The target is a PadR family transcriptional regulator from Actinophytocola sp.

Target sequence: METSQLLKGVLDLAVLAVLRDEDGYGYDVLRRLRQAGLEEVGDASVYGTLRRLFNAGALTSYVVPSEEGPHRKYYGLNDTGRQRLAESGKTWRAFADTMDSLLGAAA

Starting nanobody, numbered sequentially along the chain: EVKLVESGGGLVQPGGSLRLSCAASGSTFIIELMGWYRQTPGKQRDLVADIFDDGDANYGDSVKGRFTISRDNTKNTVYLQMNSLKPEDTAVYYCYGLAFNGRYYWGQGTQVTVSS

The two are predicted to dock like this:
């Protein structure tokens, strides 16, 4: 199973986790996901995830003027987003524990 | 390759109107931010207006209330309706786009001249 198929199931969680650490604009979030090891994550997938989470009420957004360049739209977690991260993180940990058990101690 | 193509510039009398268009070609994805800067000879480019793909728009102070920016995401095209034009609006207007992947693009510019 390719990493990209695993990612489809968890990209919302990964984006929420990145934004928990620090607010970010879209390209910044993409870079942080790749630096964390999700190297094949694409810009369209991150863009769609940010829009979906925002429309679901999990994110705030604000525009920051640049000194000399274009405006940037930053995203951050609101209370709904933090709750969703906690709940999804718990679900992920339970799933990961189940898979570890099924695969055995020597994985 | 993404290319930005402006149109709609020209000569107009004070108080008149123009509508600029800028289409992004060569892209299969939505350009996150599109807009215009303008430049008069000997000066730096100034923000006129920009608009995000969700419709969130920003305007330079000198054009608020006179200019309206809009976009059609299905065509990756941004529009600038310029009303109540003044001689100080005379400039080269450059289309600008910022893609989600961090790349930015500039058009070649279109001249707007407001003179009696």
């Amino acid at each position: 199973m390719e990493t990209s198929q695993l990612l489809k199931g968890v990209l919302d969680l990964a984006v929420l986790a990145v934004l928990r650490d620090e607010d970010g604009y879209g390209y910044d979030v993409l870079r942080r996901l790749r630096q964390a090891g999700l190297e094949e994550v694409g810009d369209a997938s991150v863009y769609g995830t940010l829009r979906r989470l925002f429309n679901a009420g999990a994110l705030t957004s604000y525009v920051v003027p640049s000194e000399e360049g274009p405006h940037r739209k930053y995203y951050g977690l609101n209370d709904t987003g933090r709750q969703r991260l906690a709940e999804s993180g718990k679900t992920w940990r339970a799933f990961a524990d189940t898979m570890d058990s099924l695969l055995g101690a020597a994985a | 390759e993404v290319k930005l193509v402006e149109s709609g510039g020209g000569l107009v009398q004070p108080g008149g109107s123009l509508r600029l268009s800028c289409a992004a070609s060569g892209s299969t994805f939505i350009i996150e931010l599109m807009g215009w800067y303008r430049q008069t000879p000997g000066k730096q480019r100034d923000l006129v207006a920009d608009i995000f793909d969700d419709g969130d728009a920003n305007y330079g102070d000198s054009v608020k209330g006179r200019f309206t920016i809009s976009r059609d995401n299905t065509k990756n095209t941004v529009y600038l309706q310029m009303n109540s034009l003044k001689p100080e609006d005379t400039a080269v207007y450059y289309c600008y786009g910022l893609a989600f992947n961090g790349r930015y693009y500039w058009g070649q510019g279109t001249q707007v001249t407001v003179s009696s």

All structures and effects described here come from computation, and none has been measured experimentally.

## Round 1: D53S and L98R

With D53S in CDR2 and L98R in CDR3, the nanobody ranks lower than the starting design. Originally, Asp53 hydrogen-bonds to target Tyr47, and Leu98 rests against target Pro70 and Arg72. The variant cannot be placed reliably, so its contacts offer no explanation.

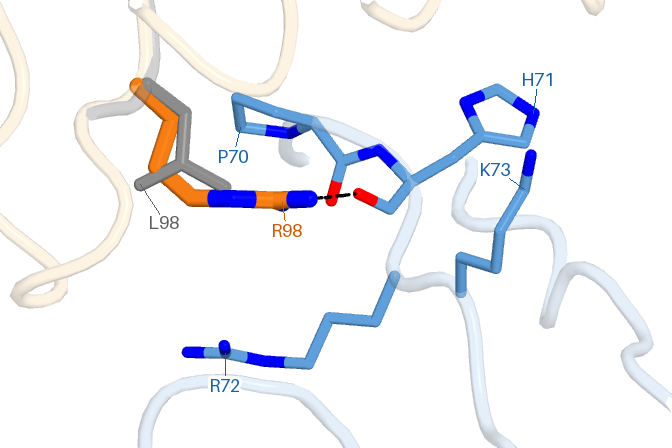
L98R near target Pro70, His71 and Arg72, with the old side chain gray, the new one orange and target residues blue. The close-ups each come from a single predicted structure, whose polar contacts are dashed; the description keeps to bonds found in a majority of the models.

## Round 2: L33Y and G102M

Combining L33Y in CDR1 with G102M in CDR3 makes predicted binding much weaker. Leu33 lies against target Pro70 and His71, while Gly102 only grazes target Tyr27. Both replacements add bulk, but without a dependable model, crowding is only a possibility.

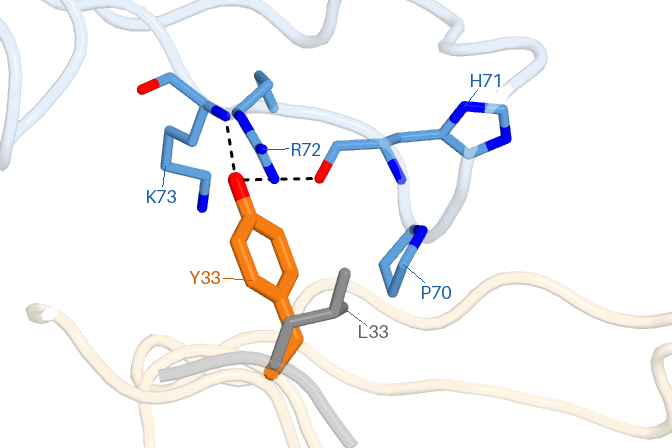
L33Y with target Pro70, His71, Arg72 and Lys73.

## Round 3: D53E and F100M

The predicted effect of D53E with F100M is negative. Phe100 in CDR3 occupies a largely nonpolar patch formed by target Gly26, Asp43, Val46, Tyr47 and Leu50. Flexible methionine may fill it less well, although the variant's placement is uncertain and the longer acid at 53 could also contribute.

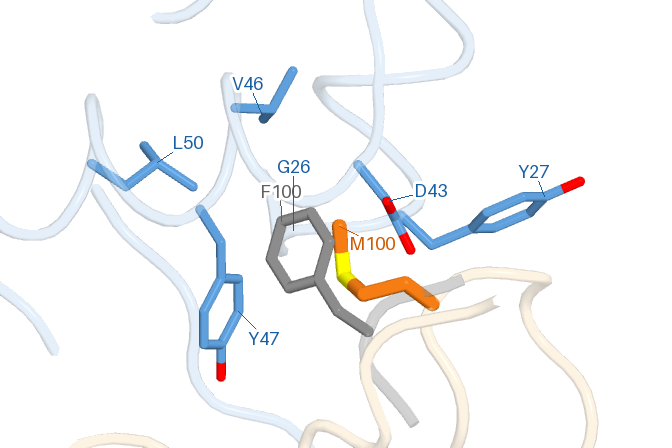
F100M with target Gly26, Asp43, Val46, Tyr47 and Leu50.

## Round 4: D53R

D53R alone ranks far higher and becomes the running best. Arg53 stays against target Tyr47 but loses the aspartate's hydrogen bond. The backbone of binder Ile30 gains a hydrogen bond to target Asp43, and binder Phe100 trades target Leu50 for Leu30. Arginine can lie favorably along an aromatic ring, and it removes a negative charge from an acidic loop; either may underlie the gain.

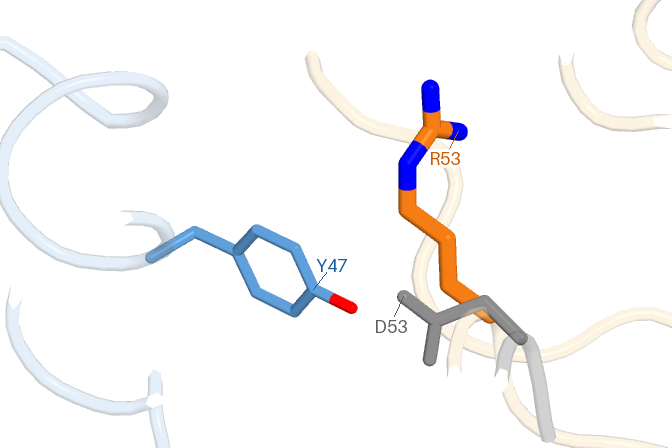
D53R beside target Tyr47.

## Round 5: E32K and F52L

Computed binding goes down sharply with E32K in CDR1 and F52L in CDR2. Glu32 has only marginal contact with target Lys73, whereas Phe52 spans target Val63, His71, Arg72 and Lys73. Lost ring surface or repulsion between lysines could be responsible, but no reliable arrangement emerges to distinguish them.

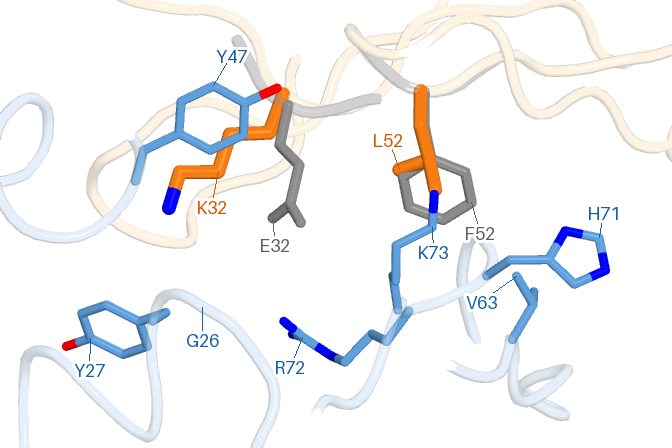
F52L and E32K laid onto the earlier design's pose, with target residues including Val63, His71, Arg72 and Lys73.

## Round 6: F52H and F100T

The variant carrying F52H and F100T is far inferior by the score. Smaller, more polar side chains replace both the ring against target Val63 and His71 and the ring against target Val46 and Tyr47. Reduced hydrophobic contact is a plausible cause, though the new complex is too uncertain to confirm it.

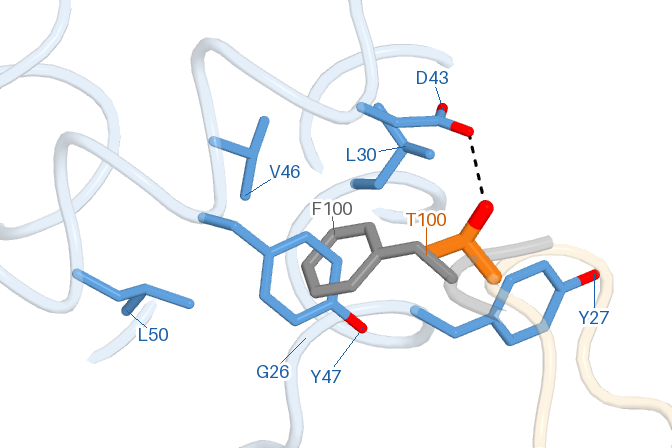
F100T with target Leu30, Asp43, Val46 and Tyr47.

## Round 7: L98R

On its own, L98R weakens predicted binding. In the running best, Leu98 just brushes target His71 and Arg72. Arg98 adds a hydrogen bond to the His71 backbone but brings its positive charge close to Arg72. In these surroundings, repulsion appears to outweigh the new bond.

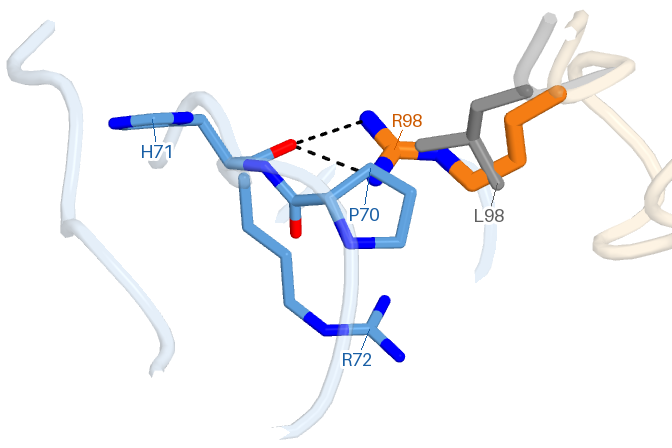
L98R with target Pro70, His71 and Arg72.

## Round 8: D54T and N58L

Together, the CDR2 changes D54T and N58L rank much lower. Asp54 forms salt bridges with target Arg51 and Lys73, whereas neutral Thr54 keeps only a hydrogen bond to Lys73. Leu58 touches target His71 as Asn58 does. The lost charge pairing is the likelier cause, although neither change is tested alone.

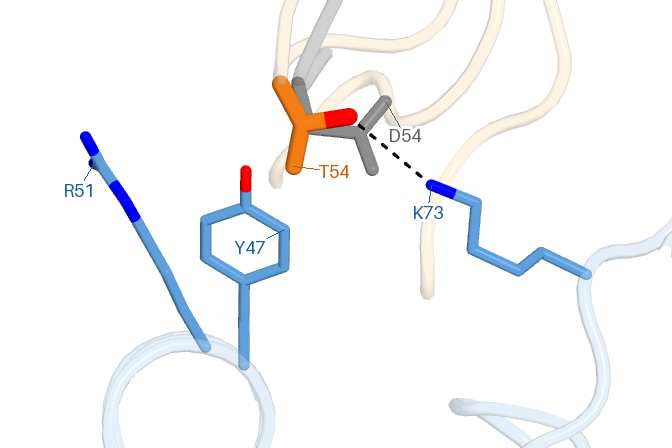
D54T with target Tyr47, Arg51 and Lys73.

## Round 9: Y96I and F100S

Y96I and F100S, both in CDR3, have a strongly negative predicted effect. Ile96 preserves the tyrosine's contact with target Pro70. Ser100 hydrogen-bonds to target Asp43 but no longer reaches Gly26, Leu30 or Val46. Binder Arg53 also loses target Tyr47, and binder Asp54 loses target Arg51, suggesting a wider loosening against the helices.

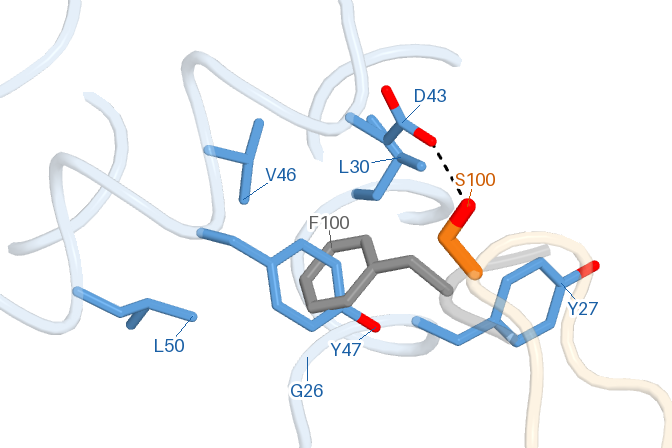
F100S with target Gly26, Leu30, Asp43, Val46 and Tyr47.

## Round 10: D50P and F100Y

Predicted binding is far weaker with D50P in CDR2 and F100Y. Pro50 still touches target His71 but cannot supply the aspartate's hydrogen bond, and proline may strain the backbone. Tyr100 loses target Leu30 and Val46, perhaps because its hydroxyl suits that nonpolar surface poorly. Either change could account for the decline.

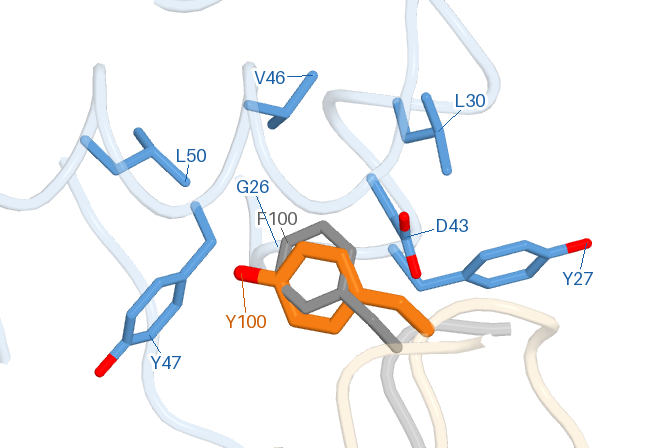
F100Y with target Leu30, Asp43, Val46 and Tyr47.

## Round 11: D54S and Y96G

The pairing of D54S and Y96G ranks far below the running best. Serine lacks the charge that pairs with target Arg51 and Lys73, and glycine has no side chain to cover target Pro70. Both losses could matter, but the variant has no trustworthy modelled position.

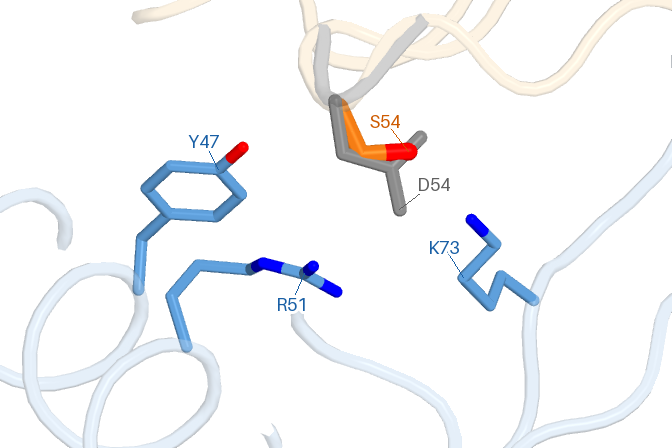
D54S laid onto the earlier design's pose, with target Tyr47, Arg51 and Lys73.

## Round 12: F100W

F100W leaves computed binding essentially unchanged and is not carried forward. Trp100 retains all of the phenylalanine's contacts and also reaches target Tyr27. The site evidently accommodates a larger aromatic ring without rewarding the extra surface.

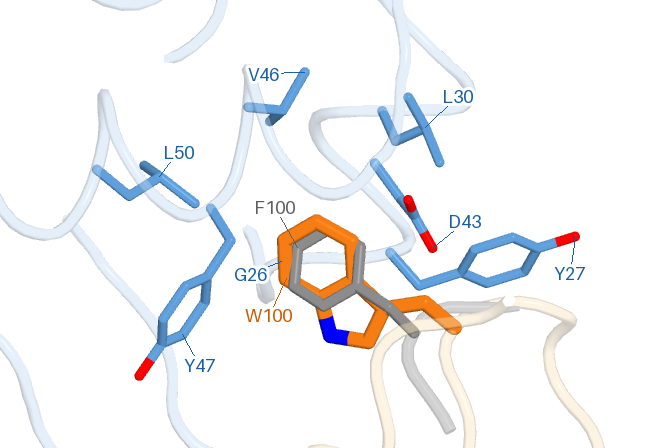
F100W with target Tyr27, Leu30, Val46 and Tyr47.

## Round 13: F100L

With F100L, the design is inferior by the score. Leu100 touches target Gly26, Tyr27, Asp43 and Tyr47 but gives up Leu30 and Val46. This single change suggests that hydrophobicity is insufficient here, and that the site favors the reach of a large, flat ring.

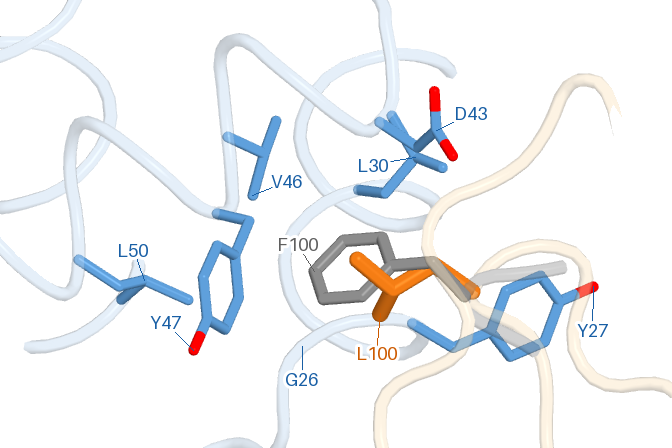
F100L with target Tyr27, Leu30, Val46 and Tyr47.

## Round 14: G102D and Y104Q

Computed binding goes up with G102D and Y104Q in CDR3, and both enter the running best. Where Gly102 scarcely meets the target, Asp102 lies against Tyr27 and forms a salt bridge with Arg72. Gln104 largely gives up the tyrosine's contact with target Pro70, and binder Ile30 loses its hydrogen bond to target Asp43. The salt bridge is a plausible source of the gain, but its effect is not isolated.

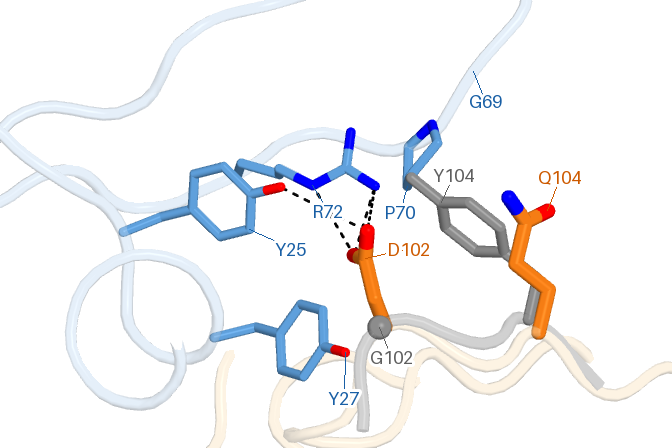
G102D and Y104Q with target Tyr27, Pro70 and Arg72.

## Round 15: R53D and L98R

The reversion R53D, combined with L98R, ranks lower. Asp53 recovers its hydrogen bond to target Tyr47. Arg98 exchanges the leucine's contact with target Pro70 for a hydrogen bond to the His71 backbone, again close to positively charged Arg72. The result agrees with the earlier preference for arginine at 53, though Arg98 may share the cost.

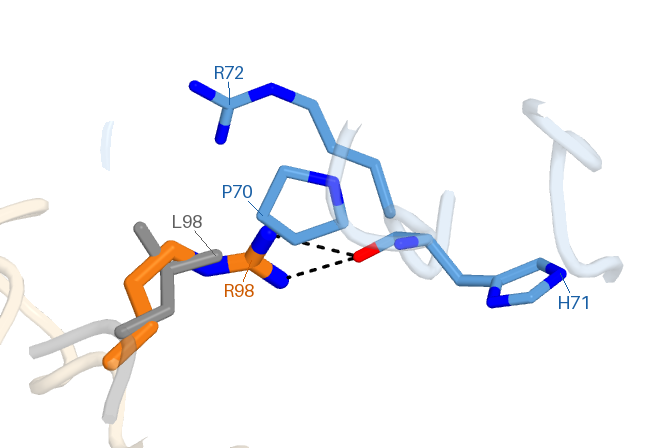
L98R beside target Pro70, His71 and Arg72.

## Round 16: D54E and L98R

D54E with L98R is superior by the score, and both changes are kept. Glu54 retains the salt bridge to target Lys73, touches Arg51 without the former charge pairing, and gains a hydrogen bond to Tyr47. Arg98 hydrogen-bonds to the target His71 backbone and now lies against Arg72 despite their like charges. Binder Asp50 also gains a hydrogen bond to that backbone. The longer acid may drive the improvement, and Asp102, absent in round 7, may offset the repulsion at Arg98; neither explanation is tested separately.

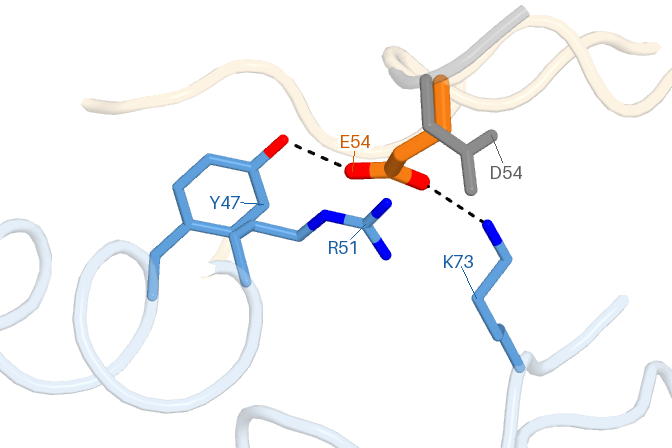
D54E with target Tyr47, Arg51 and Lys73.

## The resulting design

The best design overall carries D53R, D54E, L98R, G102D and Y104Q. It ranks far higher than the start, and its interface is predicted with confidence.

Final sequence: EVKLVESGGGLVQPGGSLRLSCAASGSTFIIELMGWYRQTPGKQRDLVADIFREGDANYGDSVKGRFTISRDNTKNTVYLQMNSLKPEDTAVYYCYGRAFNDRQYWGQGTQVTVSS

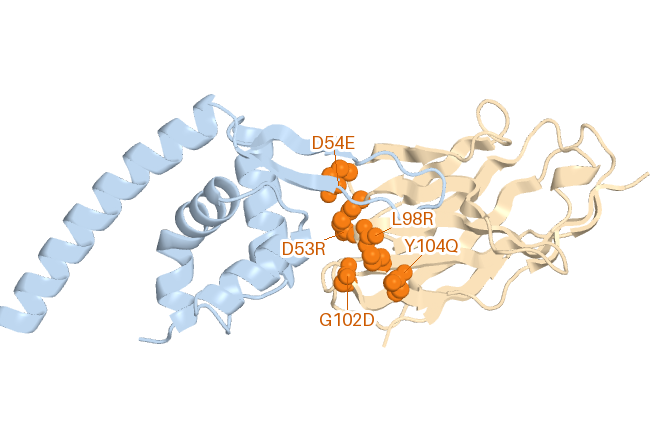
The whole final complex, with the target pale blue, the binder pale orange and side chains that differ from the start as orange spheres.

## What the target wants from a binder

The predictions favor phenylalanine or tryptophan at binder position 100, against the helical patch around target Val46 and Tyr47. They also favor arginine over aspartate at 53, beside Tyr47, the largest gain from a single change.

The target's basic residues appear to suit acidic partners: binder Glu54 and Asp56 pair with Lys73, and binder Asp102 with Arg72. Around target Pro70 and His71, the best design keeps Leu33, Phe52 and Tyr96 for nonpolar contact and Asp50 for hydrogen bonding, although these positions are only varied in combinations.

The predictions argue against smaller side chains at 100 and, less directly, against a neutral residue at 54 or loss of Phe52. Arginine at 98 calls for caution, since it ranks lower alone and appears in an improved design only alongside Arg53, Glu54 and Asp102.